The target is the dinitrogenase iron-molybdenum cofactor biosynthesis protein from Methanomicrobiales.

Target sequence: MRICITSKGTDPQDPVEERFGRSPYFLIIDQKTGKWTAVTNPVAADVGGVGPRAAQLLVDNDVSVVITGNVGGNARTALESAGIDVFLVREAATAASAYELYQKGSLQPLF

Starting minibinder sequence: SFHYDFKGKSADFERYVLEQARRMGGSLTPGEVEGFKIILRYMLERNTREEALEKFNASLREFLQ

Predicted structure:
């Protein structure tokens, strides 16, 4: 299973980015291997439709869970329709610490 | 009602999105059109056609109000 955390940087110790569609990076951890991969979000600065387009990027990367700070209405609709589970992290944290909270069952699902 | 193929052709998705927005009295930017095409595709993949179009039209209507 591949799990995405929205991040301000490419390192698992970089801060979580609160916004989903405008996140500069998606950090993806493979639960089986423990390997982190950083993916640049090419739509982060685009004019519109960034939420659904970011959701499509996650589908293309075989992501089934995203951990982020907030999700706009169209991004939520796209993620839900794509079958990607969404968990919200309330405090500023690193991607690594957000993943640890997810593993403990400590994050709230959005839907 | 119109008959839309939806066999993965982008033009069918785009035509449906634009027609529904027009019927609702609204308009969409090019980026918003691309976003709603993505939403429509996933809804059609995970629901019956009737359910997907109903859910899609509800989401589009809410966005335009």

All structures here are computed models of the binder with its target, and the outcomes drawn from them are predictions, not measurements.

What happens on mutating the binder's isoleucine 39 to lysine?

Prediction: The mutant greatly underperforms the starting design, our initial reference, in silico. Ile39, in binder helix 2, rests against the target's Pro52, Asn74, Thr77 and Ala78. With lysine, no reliable binding arrangement emerges, probably because this largely nonpolar site cannot accommodate a charge.

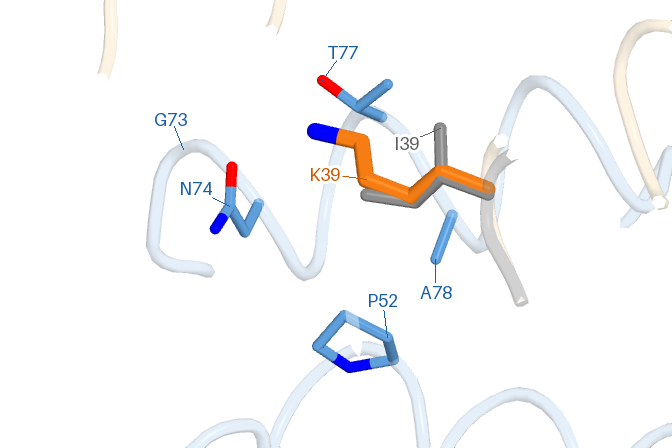
Isoleucine 39 to lysine, overlaid on the reference pose, with the old side chain gray, the new one orange, and target Pro52, Asn74, Thr77 and Ala78 blue. Each close-up shows one of several predicted models, with close polar atoms joined by dashes; the text goes by what most predictions agree on, which may be fewer bonds.

How does glycine 35 to alanine, also in binder helix 2, fare?

Prediction: It is computed to be highly unfavorable. Gly35 only grazes target Gly49 and Pro52, yet adding a methyl group leaves the binder's placement uncertain. The helix may lie too close to the target here to admit a side chain.

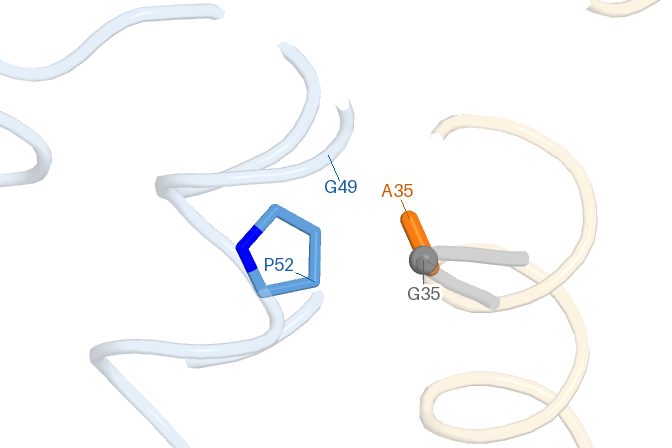
Glycine 35 to alanine, with target Gly49 and Pro52.

What does arginine 46 to leucine do, farther along the same binder helix?

Prediction: The mutation is predicted to be harmful. Leucine still touches target Ser81 but cannot make arginine's hydrogen bond to that residue's backbone, and binder Tyr42 loses contact with target Val59. A nonpolar side chain may be a poor match for this spot.

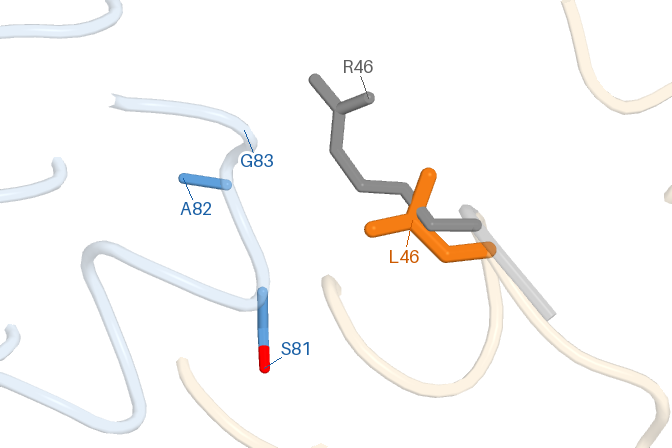
Arginine 46 to leucine, with target Ser81, Ala82 and Gly83.

What follows from arginine 41 to leucine in binder helix 2?

Prediction: This is predicted to destabilize the complex. Arg41 hydrogen-bonds to target Gln56, whereas leucine finds no lasting contact with the target. Losing that polar link is the likely cost.

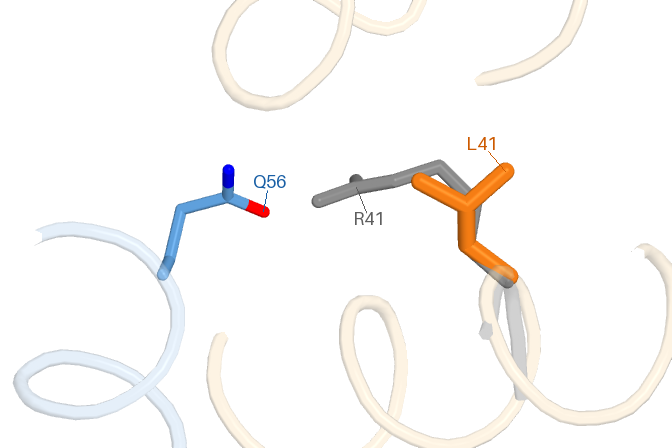
Arginine 41 to leucine, with target Gln56.

What about the binder's arginine 46 to glutamine?

Prediction: It is predicted to be harmless but no real gain, so the reference stands. Glutamine merely brushes target Ser81, while binder Tyr42 picks up target Ala78 and binder Phe63 picks up target Asn74. The backbone hydrogen bond thus appears dispensable; glutamine's polarity, or the contacts gained elsewhere, may explain why it is tolerated where leucine is not.

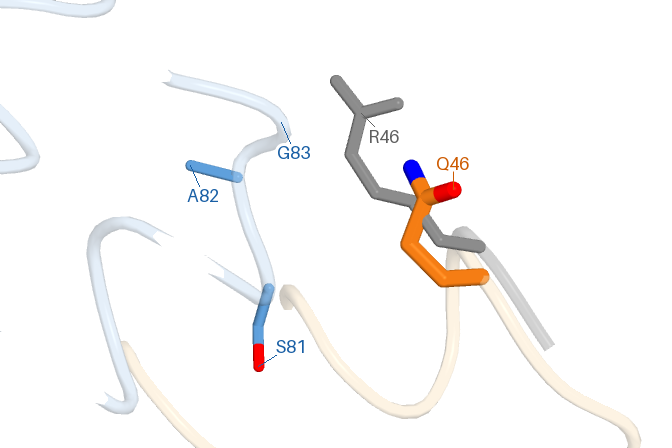
Arginine 46 to glutamine, with target Ser81, Ala82 and Gly83.

How does the binder respond to isoleucine 39 to alanine?

Prediction: The mutation is predicted to destabilize the complex severely. Isoleucine reaches target Pro52, Asn74, Thr77 and Ala78, but the alanine mutant cannot be placed with confidence. Being nonpolar seems insufficient without the bulk to fill the site.

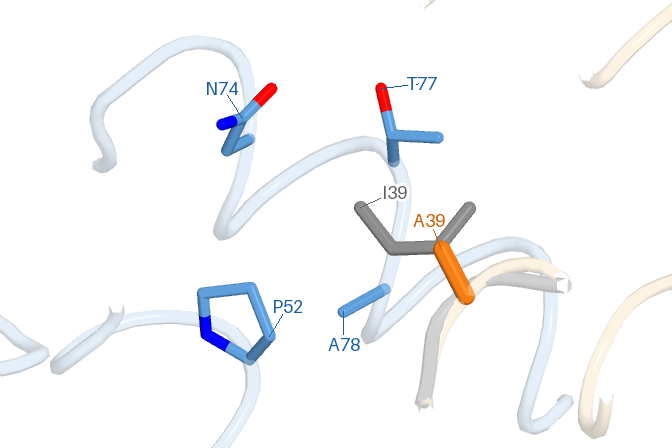
Isoleucine 39 to alanine, overlaid on the reference pose, with target Pro52, Asn74, Thr77 and Ala78.

What is the effect of isoleucine 38 to methionine in binder helix 2?

Prediction: This mutant underperforms in silico by a wide margin. Ile38 lies against target Pro52, Arg53 and Gln56, and methionine yields no dependable bound model. Both are hydrophobic, so isoleucine's compact, branched shape may be what the longer, more flexible chain fails to supply.

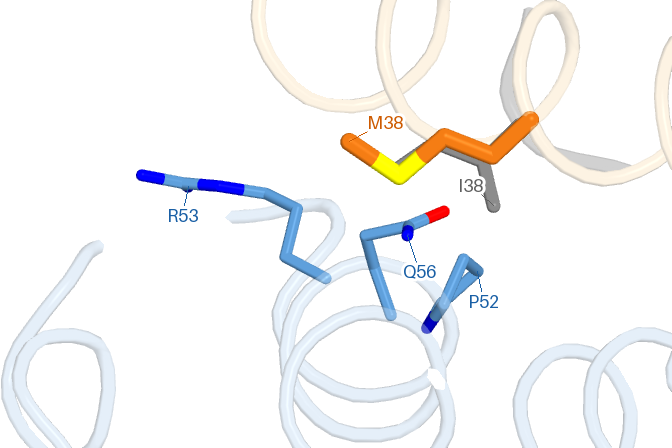
Isoleucine 38 to methionine, with target Pro52, Arg53 and Gln56.

What comes of tyrosine 42 to valine in the same binder helix?

Prediction: It is predicted to be very harmful. The tyrosine contacts target Val59, Ser81 and Ala82, whereas the valine mutant has no well-defined position on the target. Valine is probably too short to span this patch.

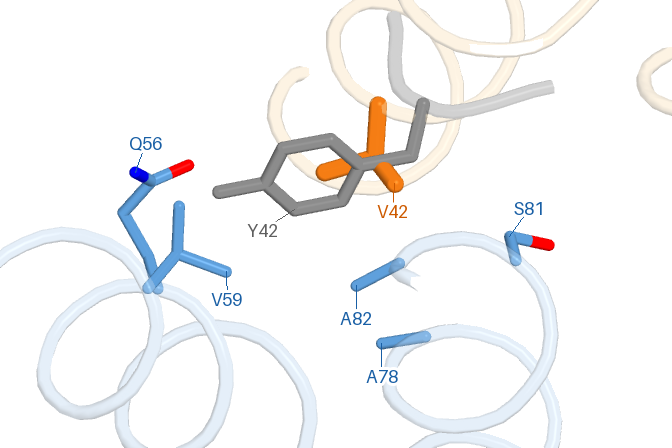
Tyrosine 42 to valine, with target Val59, Ala78, Ser81 and Ala82.

How does the binder's glycine 35 to leucine compare with the reference?

Prediction: It is computed to be strongly unfavorable. Glycine's light touch on target Gly49 and Pro52 again gives way to an uncertain complex. That both alanine and leucine do this suggests there is no spare room here.

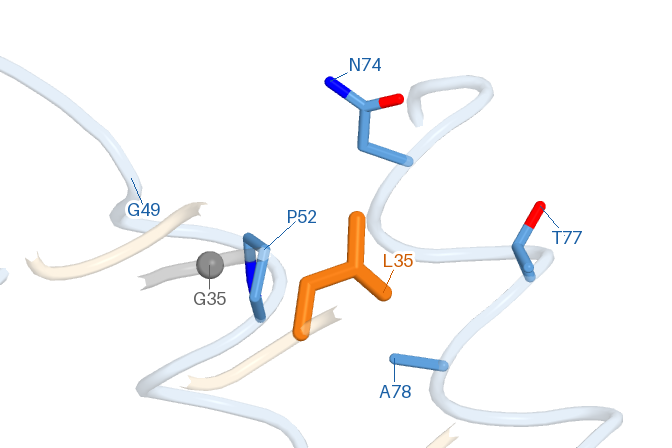
Glycine 35 to leucine, with target Gly49, Pro52, Asn74, Thr77 and Ala78.

In binder helix 3, what does serine 59 to alanine do?

Prediction: The mutation is computed to be neutral and is not carried forward. Serine and alanine both just skim target Thr77, so the hydroxyl seems to add little. Binder Ile39 loses its contact with target Asn74 at no evident cost.

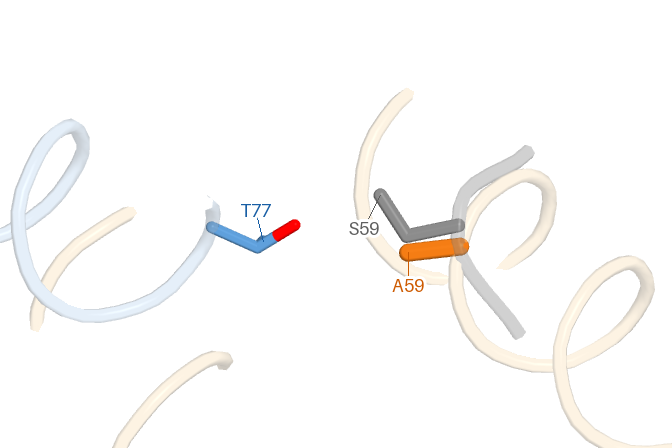
Serine 59 to alanine, with target Thr77.

What about phenylalanine 63 to lysine, also in binder helix 3?

Prediction: The mutant underperforms in silico. Either side chain makes only glancing contact with target Asn74. Binder Ile39 also loses touch with that asparagine, but the same loss is tolerated in the previous mutant, so the contacts do not explain this result.

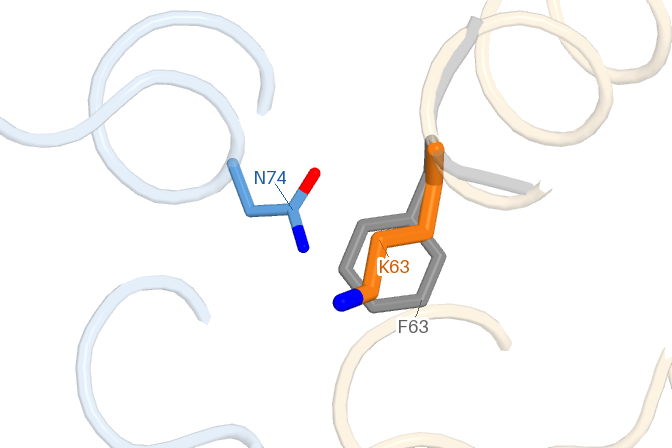
Phenylalanine 63 to lysine, with target Asn74.

What happens with the binder's serine 59 to histidine?

Prediction: The mutation is predicted to stabilize the complex, and this mutant becomes the reference. Where serine scarcely reaches target Thr77, histidine rests against it and hydrogen-bonds to both it and target Asn74. Binder Phe63 also settles against Asn74. The longer side chain, with its polar ring, appears to bridge a gap that serine and alanine leave open.

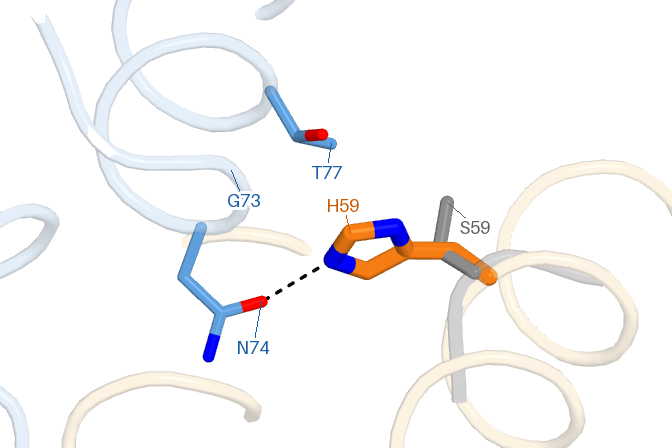
Serine 59 to histidine, with target Gly73, Asn74 and Thr77.

With His59 in the binder, how does isoleucine 39 to alanine fare?

Prediction: It is again predicted to be very harmful. Trimming the side chain that meets target Pro52, Asn74, Thr77 and Ala78 leaves no trustworthy bound arrangement. The histidine apparently cannot make up for the missing hydrophobic bulk.

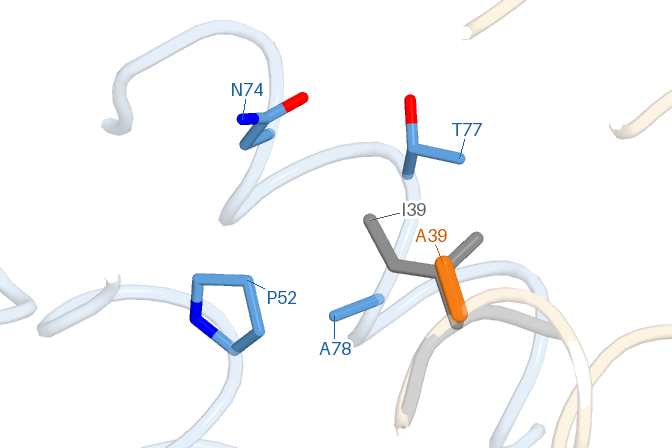
Isoleucine 39 to alanine, overlaid on the reference pose, with target Pro52, Asn74, Thr77 and Ala78.

What does the binder's isoleucine 39 to phenylalanine do?

Prediction: The mutant falls far short of the reference in silico. Isoleucine's fit against target Pro52, Asn74, Thr77 and Ala78 is replaced by a poorly determined complex. The rigid ring may be too large for this site.

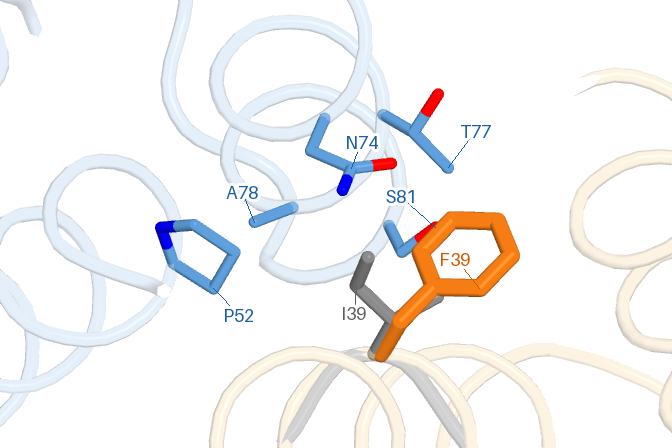
Isoleucine 39 to phenylalanine, overlaid on the reference pose, with target Pro52, Asn74, Thr77, Ala78 and Ser81.

How does the binder respond to tyrosine 42 to tryptophan?

Prediction: The mutation is computed to be unfavorable. In the current reference, Tyr42 contacts target Gln56, Val59, Ser81 and Ala82. Tryptophan keeps these and adds target Ala55 and Ala78, but binder Ile39 loses target Asn74. Despite its wider reach, the bulkier ring may disturb the neighboring fit.

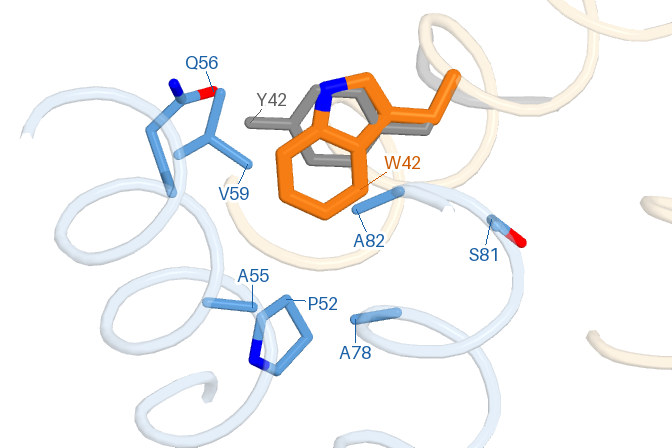
Tyrosine 42 to tryptophan, with target Ala55, Gln56, Val59, Ala78, Ser81 and Ala82.

What comes of the binder's tyrosine 42 to phenylalanine?

Prediction: This mutant outperforms the reference in silico and replaces it, carrying both Phe42 and His59. Phenylalanine retains tyrosine's contacts and gains target Ala55 and Ala78, as tryptophan does, but with no loss elsewhere. Removing the hydroxyl probably lets the ring sit more snugly in this mostly nonpolar patch.

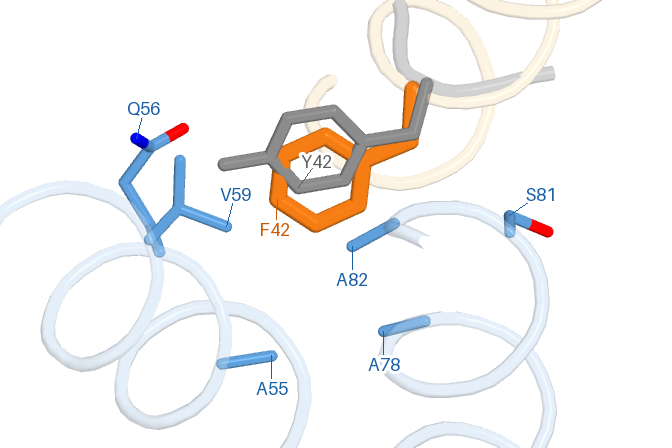
Tyrosine 42 to phenylalanine, with target Ala55, Gln56, Val59, Ala78, Ser81 and Ala82.

In this binder, what is the effect of isoleucine 39 to valine?

Prediction: It is predicted to destabilize the complex. Valine holds on to target Pro52 and Ala78 but no longer reaches Asn74 or Thr77, and binder Phe63 slips off target Asn74. Even one carbon fewer seems to leave the site underfilled.

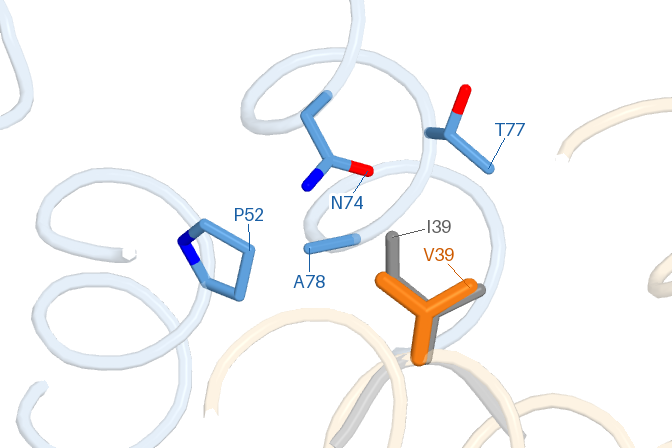
Isoleucine 39 to valine, with target Pro52, Asn74, Thr77 and Ala78.

With Phe42 and His59 in the binder, how does isoleucine 39 to phenylalanine fare?

Prediction: It is computed to be highly unfavorable. This time the ring touches target Pro52, Asn74, Thr77 and Ala78, just as isoleucine does. However, binder Phe36 and Phe63 lose target Asn74, and binder His59 loses its hydrogen bond to target Thr77. The extra bulk plausibly pushes these neighbors away from the target.

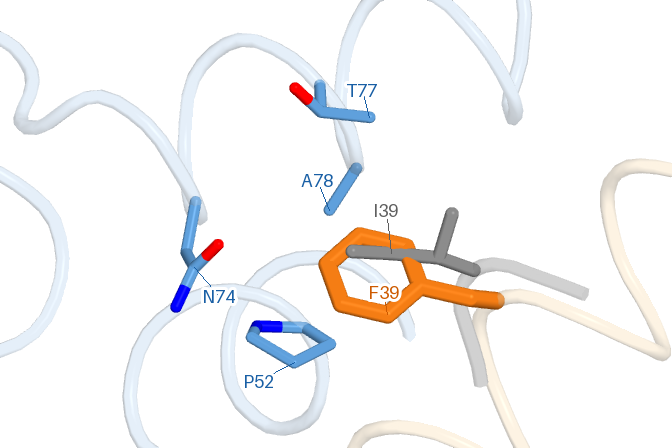
Isoleucine 39 to phenylalanine, with target Pro52, Asn74, Thr77 and Ala78.

The best design combines serine 59 to histidine with tyrosine 42 to phenylalanine, and it far outperforms the starting design in silico, with a confidently modeled interface.

Final binder sequence: SFHYDFKGKSADFERYVLEQARRMGGSLTPGEVEGFKIILRFMLERNTREEALEKFNAHLREFLQ

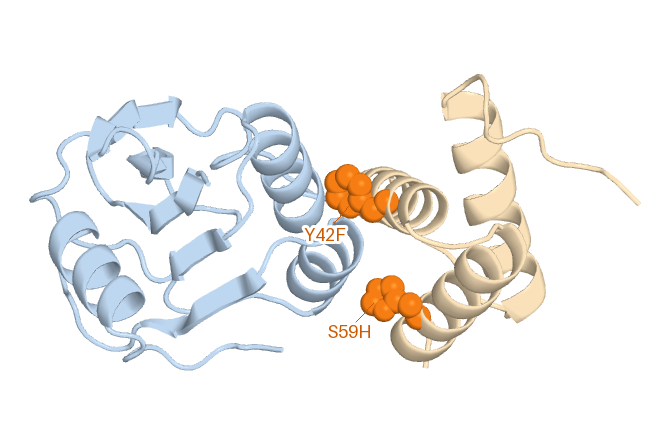
The final complex, with the target pale blue, the binder pale orange, and the mutated binder side chains Phe42 and His59 as orange spheres.

Against this target, the predictions favor closely fitted hydrophobic side chains along binder helix 2. Isoleucine is preferred at 38, against target Pro52 and Arg53, and at 39, against target Pro52, Asn74, Thr77 and Ala78. Phenylalanine at 42 suits the patch around target Ala55, Val59, Ala78 and Ala82, while glycine at 35 seems to permit a close approach.

Around this core, the models favor polar partners: binder Arg41 for target Gln56, binder His59 for target Asn74 and Thr77, and arginine or glutamine at binder position 46, near target Ser81. Binder Phe36 and Phe63 both lie against target Asn74, though position 36 is untested.

The predictions argue against adding a side chain at binder position 35, methionine at 38, a smaller, bulkier or charged residue at 39, valine or tryptophan at 42, leucine at 41 or 46, and lysine at 63.